# Minibinder mutations against Solibacillus carbamoylphosphate synthase large subunit

The target was a sequence from the large subunit of Solibacillus carbamoylphosphate synthase, possibly a single domain of it. The binder was a 65-residue miniprotein.

Target sequence: MPENGYDNYEVEAVLNTINRELAHKYIITELMIRTLERDRQHTEAFKMKDVMDKLFEQAIRKAKDELLALKNEMGKIGLRKQDEKKLDDTVTVYYFVQRGISDELRYMNYALRNHTMKEIERLLNIK

Starting binder: VPNNGRYEFDQEADPEEAIRDLRKLVRRIEGSPRRRAQLALSLREILRYYPDNREFQEILRRVEQ

Here is the predicted structure of the unmutated complex.
Amino acid sequence: MPENGYDNYEVEAVLNTINRELAHKYIITELMIRTLERDRQHTEAFKMKDVMDKLFEQAIRKAKDELLALKNEMGKIGLRKQDEKKLDDTVTVYYFVQRGISDELRYMNYALRNHTMKEIERLLNIK
Amino acid sequence: VPNNGRYEFDQEADPEEAIRDLRKLVRRIEGSPRRRAQLALSLREILRYYPDNREFQEILRRVEQ
């Protein structure tokens, strides 16, 4: 018998949760790619459309390389995204499984937008 | 610290963006004690970054009623 129940509780809590930090990185990177791909479709409106299209292409390629690295990390721990559901204009929910443990990650949509914008700024070296 | 089920905020974003969406969300989850408890946890965390923000304080009080 463990000396007290606290040790069992702490071990059980760790084993019953997914790697939320890694899941978060995956979510934001995937959104970054979607945003870049969507906005690339509007480069026709630029006077310098060929240059802008190249910039988007390079950014998307870099972001996809980062997503691949995240997918490899996720594979090592059995983490994968199962689904996402935009509930309304304020909340989106993501569903993940890690080695048989399921979890949902609920985001305020404003937070997703701001995280995505900051990640794009990092990718493009804008700060 | 386990933080199952709470709403993920961005403490670095303009608080006005969060507050605008929170007012809608509070109405939508008003009938769900579980969702209110989850939102309260997130509000307590964001208040650590904006301890004097009266709108966050008001929303937390409403959620915990």

The site on the target included strand residues Asp88, Val91 and Leu105 to Met108, loop residues Asp89 and Thr90, and helical residues Arg20, Tyr110, Ala111 and Arg113 to His115. The binder met it mainly with an N-terminal loop and its first helix.

All structures and effects here were predicted by computer, and none was confirmed by experiment. Each round mutated the current lead, meaning the best design up to that point, beginning with the starting binder.

Round 1. For the p.Tyr7Asp variant, the expected binding was far weaker than the current lead's. Tyr7, in the binder's loop, had rested against target Val91, Arg106 and Met108, whereas the variant could not be placed on the target with confidence. A small, charged side chain was probably a poor substitute for an aromatic ring on this largely nonpolar patch.

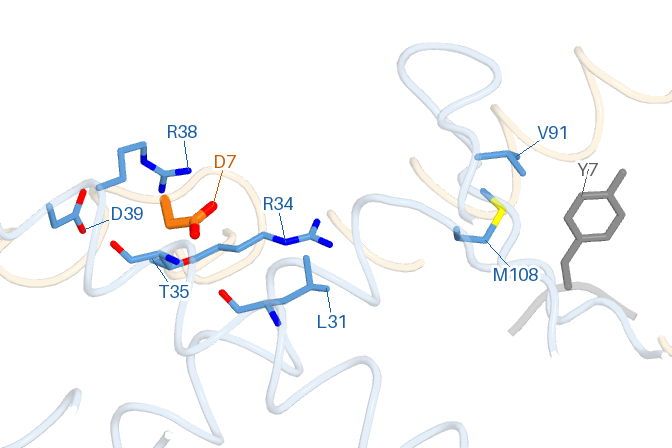
Binder p.Tyr7Asp overlaid on the earlier pose near target Val91 and Met108, with the old side chain gray, the new one orange and target residues blue. Each close-up shows one of several predicted models, with close polar atoms joined by dashes; some don't hold up in repeat predictions, and the text doesn't count them.

Round 2. With p.Arg28Lys on the binder, predicted binding fell far below the current lead's. Arg28, in helix 1, had lain against target Asp88 and formed salt bridges with Asp88 and Asp89. Lysine kept these contacts, although binder Glu8 lost its salt bridge to target Arg20. The local contacts did not explain the drop, but arginine's broad guanidinium group may have engaged the aspartates better than a single amino group could.

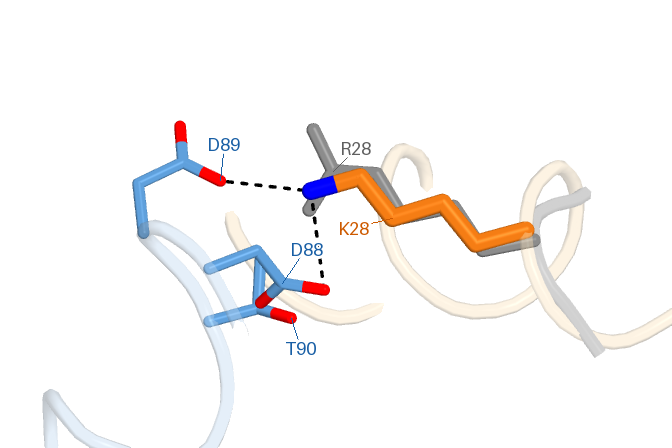
Binder p.Arg28Lys beside target Asp88, Asp89 and Thr90.

Round 3. After p.Arg28His, the binder was predicted to hold the target far more loosely than the current lead did. Histidine touched target Asp88 and hydrogen-bonded to it, but the salt bridges were gone, and binder Arg35 no longer lay against target Arg106. Being shorter and mostly uncharged, histidine presumably could not satisfy this acidic spot.

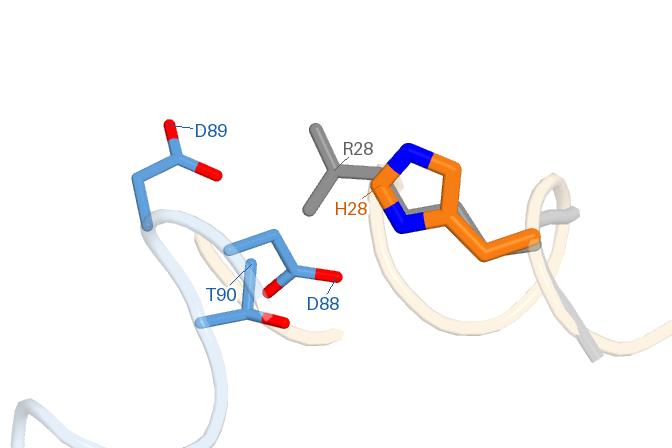
Binder p.Arg28His with target Asp88, Asp89 and Thr90.

Round 4. The p.Arg28Tyr variant was expected to bind much more weakly than the current lead. Tyrosine still leaned on target Asp88 and made a hydrogen bond to Asp89, but it too gave up the salt bridges. Bulk and a neutral hydroxyl apparently did not replace arginine's charged tip.

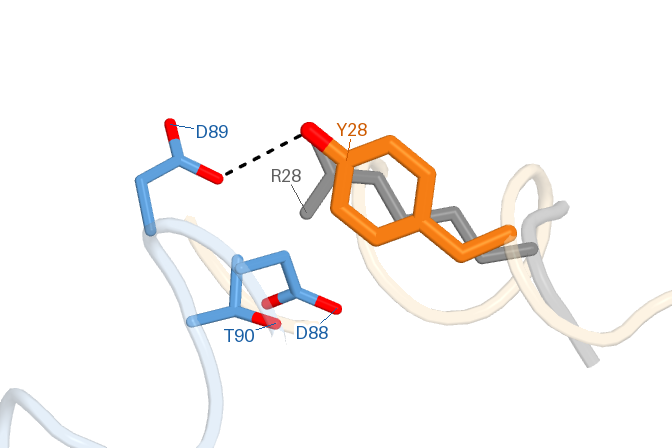
Binder p.Arg28Tyr next to target Asp88, Asp89 and Thr90.

Round 5. With p.Asp10Glu, modelled binding dropped sharply relative to the current lead. Asp10, in the binder's loop, had nestled against target Ala111 and His115, paired with Lys118 and made a backbone hydrogen bond to Tyr110. The glutamate variant had no reliable bound arrangement. Since the charge was unchanged, the extra methylene may have been too much for a close fit against the target helix.

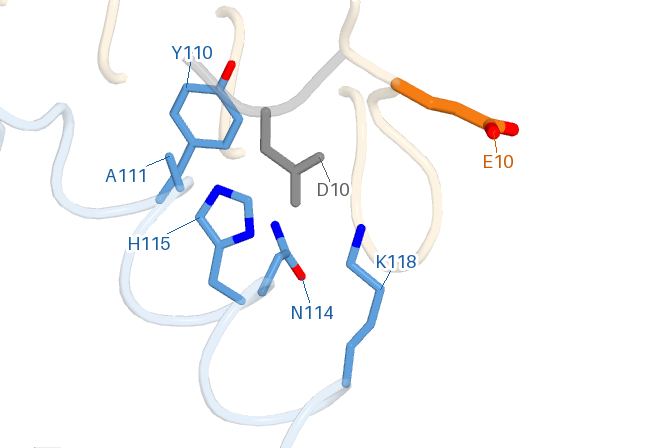
Binder p.Asp10Glu overlaid on the earlier pose near target Tyr110, Ala111, His115 and Lys118.

Round 6. After p.Ala18Arg, the predicted hold on the target was far looser than the current lead's. Like the alanine before it, this helix 1 arginine touched target Tyr110. The binder's loop rearranged, however: Tyr7 left target Met108, Glu8 lost its salt bridge to target Arg20, and binder Arg6 came near that same positive residue. The long side chain may have crowded the space around Tyr110 and displaced the loop.

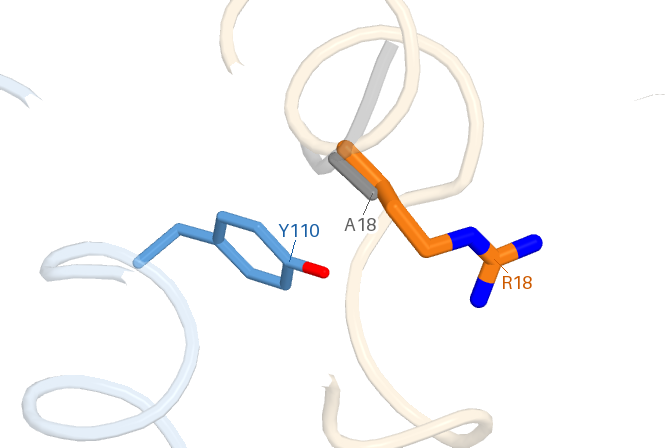
Binder p.Ala18Arg beside target Tyr110.

Round 7. For the p.Glu8Ile variant, the expected binding was stronger than the current lead's. Glu8, in the binder's loop, had formed a salt bridge with target Arg20 and lain along Arg106 and Tyr107. Isoleucine gave up the salt bridge but added Leu105 to that packing and kept the backbone hydrogen bonds to target Arg106 and Met108. Binder Asp10 also gained contact with target Tyr110. A β-branched, hydrophobic residue plausibly suited both the strand-like pairing and the nonpolar neighbors. This variant became the current lead, and Ile8 was carried forward.

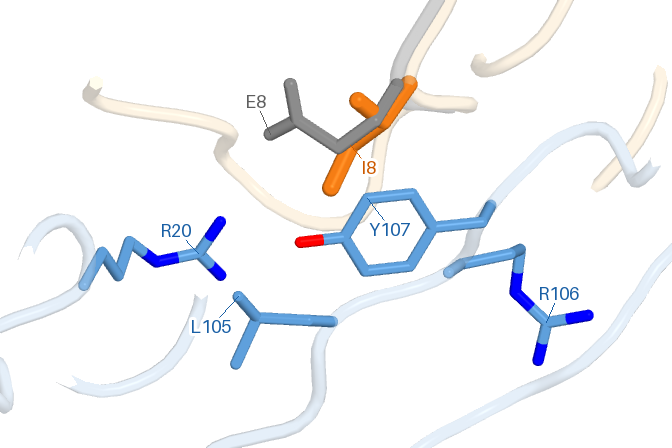
Binder p.Glu8Ile among target Arg20, Leu105, Arg106 and Tyr107.

Round 8. With p.Ala18Gly on the binder, predicted binding was down against the current lead. Alanine's methyl group had sat on target Tyr110, which glycine only grazed, and binder Tyr7 slipped off target Val91 and Met108. Glycine also tends to destabilize helices. Together with the arginine result, this suggested that position 18 needed a small side chain to seat helix 1 against the ring.

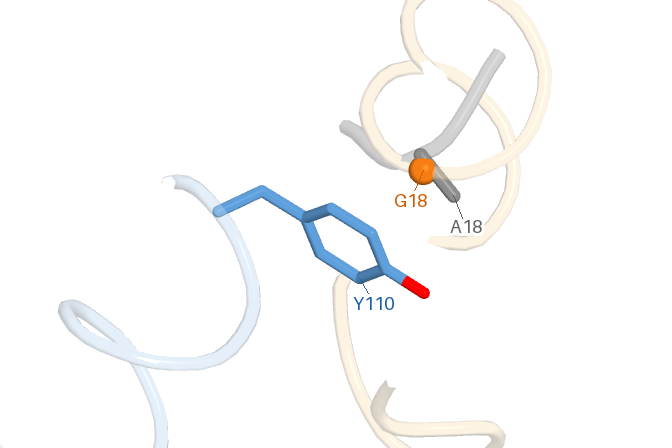
Binder p.Ala18Gly next to target Tyr110.

Round 9. After p.Asp21Pro, the binder was computed to hold on far more loosely than the current lead did. In the lead, Asp21 of helix 1 touched target Thr90, hydrogen-bonded to the backbone of Tyr110 and formed a salt bridge with Arg113. No dependable pose emerged for the variant. Proline could supply neither polar interaction and probably distorted the helix as well.

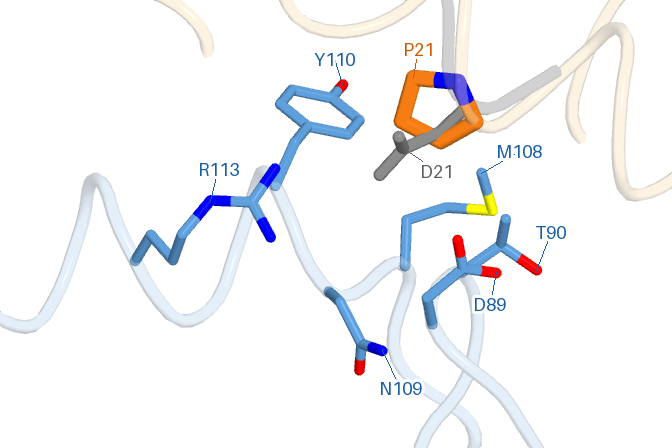
Binder p.Asp21Pro overlaid on the earlier pose near target Thr90, Tyr110 and Arg113.

Round 10. For the p.Ile8Trp variant, binding was expected to be far weaker than the current lead's. Isoleucine had fitted against target Leu105, Arg106 and Tyr107, while tryptophan left the binder's placement uncertain. Hydrophobicity alone was apparently not enough, and the large indole may have obstructed the backbone pairing.

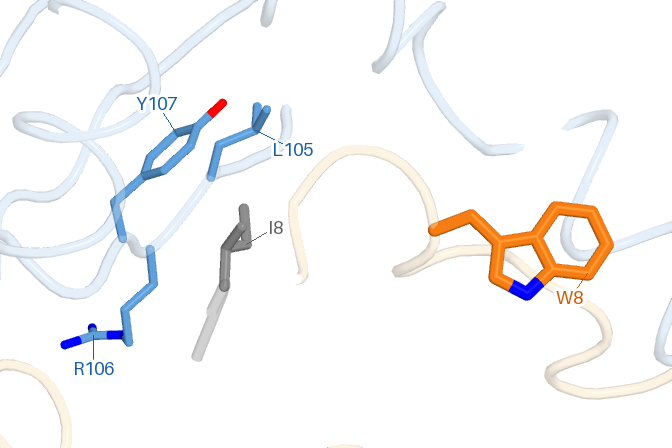
Binder p.Ile8Trp overlaid on the earlier pose near target Leu105, Arg106 and Tyr107.

Round 11. With p.Tyr7Gln, predicted binding fell steeply from the current lead's. Tyrosine had covered target Val91, Arg106 and Met108, and glutamine, like aspartate earlier, yielded no trustworthy complex. Because glutamine is neutral, the likelier problem in both cases was loss of the ring's flat packing surface.

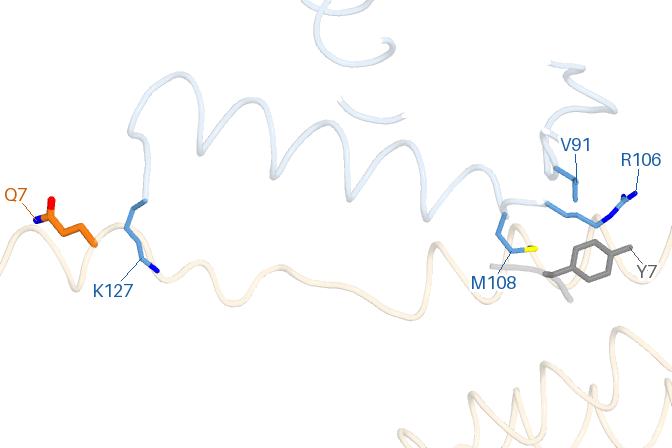
Binder p.Tyr7Gln overlaid on the earlier pose near target Val91, Arg106 and Met108.

Round 12. After p.Leu25Tyr, the modelled grip on the target was much looser than the current lead's. Tyrosine at this helix 1 position touched target Val91 and Met108, as leucine had, but binder Tyr7 lost contact with Met108. Elsewhere, binder Asp10 gained a hydrogen bond to target Asn114, and binder Glu17 traded its own bond to Asn114 for a salt bridge with target Arg113. The larger ring may have competed with Tyr7 for the same patch.

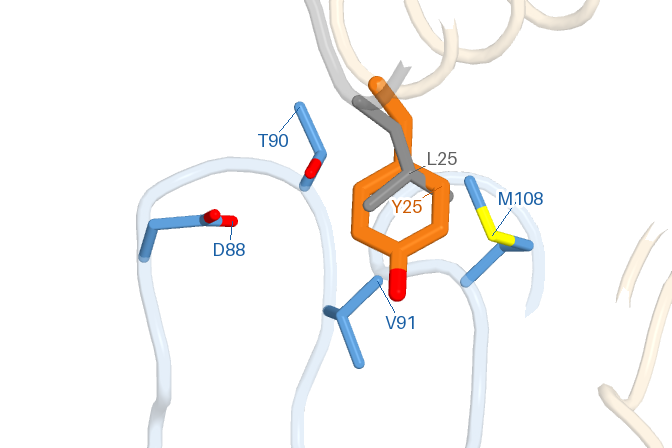
Binder p.Leu25Tyr with target Asp88, Thr90, Val91 and Met108.

Round 13. The p.Arg28Gln variant was expected to bind far more weakly than the current lead. Glutamine offered a hydrogen bond to target Asp88 in place of arginine's packing and salt bridges. The binder shifted on the target, and its Ala13 lost contact with target Asn114. With lysine, histidine and tyrosine also disfavored, both the charge and the shape of arginine seemed to matter.

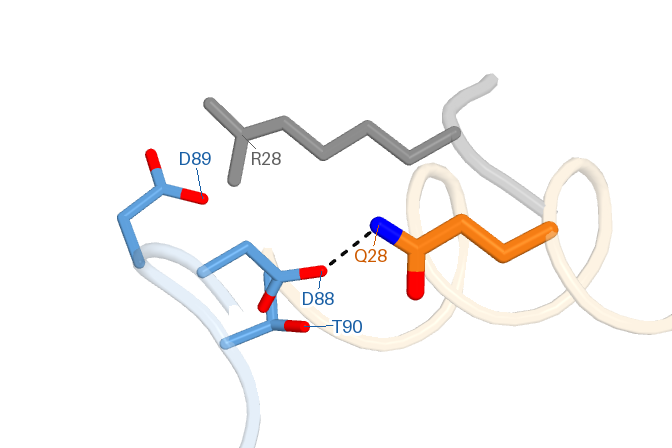
Binder p.Arg28Gln beside target Asp88, Asp89 and Thr90.

Round 14. With p.Val26Ala on the binder, predicted binding was up against the current lead. Neither residue at this helix 1 position touched the target consistently. Binder Asp10 gained packing and a hydrogen bond with target Asn114 but lost its backbone bond to Tyr110. Binder Glu17 paired with target Arg113, and binder Phe9 left target Met108 and Tyr110. The same new contacts had appeared in round 12, so they did not by themselves explain the gain. Alanine may have stabilized the helix or eased the binder's internal packing. The variant, carrying Ile8 and Ala26, became the current lead.

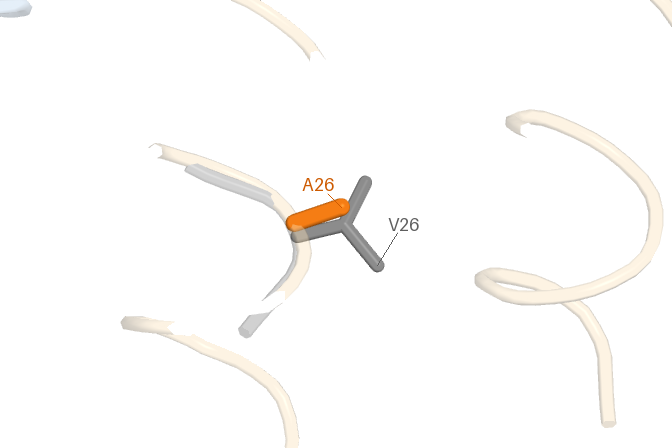
Binder p.Val26Ala, with no target residue near enough to be drawn.

Round 15. After p.Arg35Glu, the binder was predicted to hold the target far more loosely than the current lead did. Arg35, in helix 2, had sat close to target Arg106 despite their like charges. Glutamate formed no salt bridge there, nor any other stable target contact, although binder Asp10 regained its backbone bond to target Tyr110. The contacts left the large loss unexplained; Arg35 may have helped to support the binder's own fold.

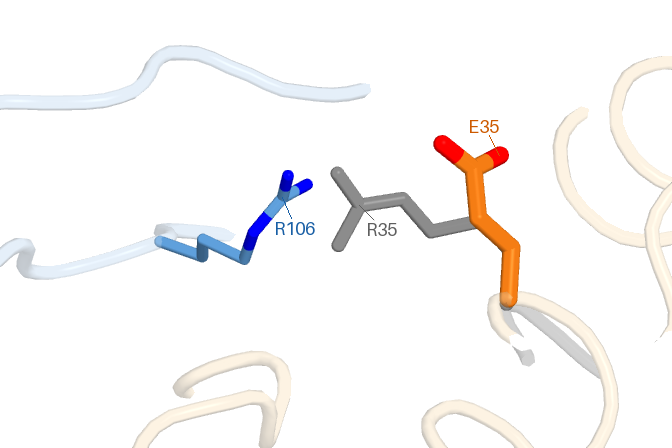
Binder p.Arg35Glu near target Arg106.

Round 16. For the p.Glu12Asp variant, the expected binding was on par with the current lead's. Glu12, in the binder's loop, had only brushed target Asn114, whereas aspartate formed a salt bridge with target Lys118. Such a pairing at the edge of an interface may be worth little when exposed to water. The mutation was not carried forward.

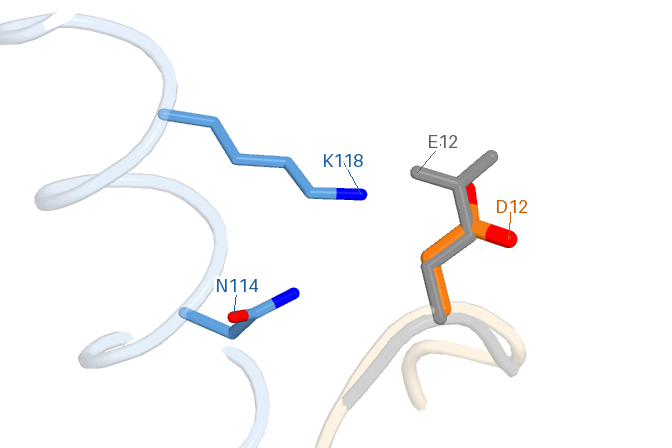
Binder p.Glu12Asp with target Asn114 and Lys118.

The best design overall was p.Glu8Ile/p.Val26Ala. It was predicted to bind far better than the starting binder, and its interface was modelled with confidence.

Final binder: VPNNGRYIFDQEADPEEAIRDLRKLARRIEGSPRRRAQLALSLREILRYYPDNREFQEILRRVEQ

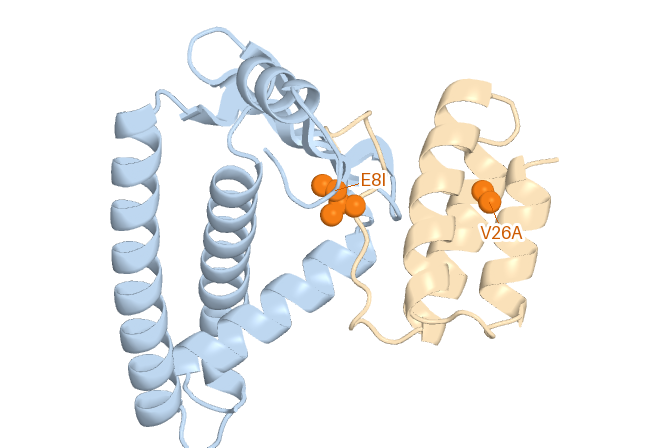
The final complex, with the target pale blue, the binder pale orange and the side chains that differ from the start shown as orange spheres.

For this target, the predictions favored a binder loop paired backbone to backbone with target Arg106 and Met108, with a compact hydrophobic residue such as Ile8 against target Leu105 and Tyr107. The patch at target Val91 and Met108 was best served by an aromatic ring at binder position 7 and leucine at 25, with binder Leu22 also touching Met108. Target Tyr110 suited a small alanine at binder position 18. On the polar side, the predictions favored binder Arg28 at target Asp88 and Asp89, the short Asp10 against the target helix, and Asp21 near target Arg113. Alanine was preferred to valine at binder position 26, away from the interface, while position 12 accepted either acidic residue.

The predictions disfavored small or polar replacements for binder Tyr7, added bulk at positions 8, 10, 18 and 25, glycine at 18, proline at 21, and every replacement tried for Arg28. They also argued against reversing the charge of Arg35, even though it sat beside a target arginine.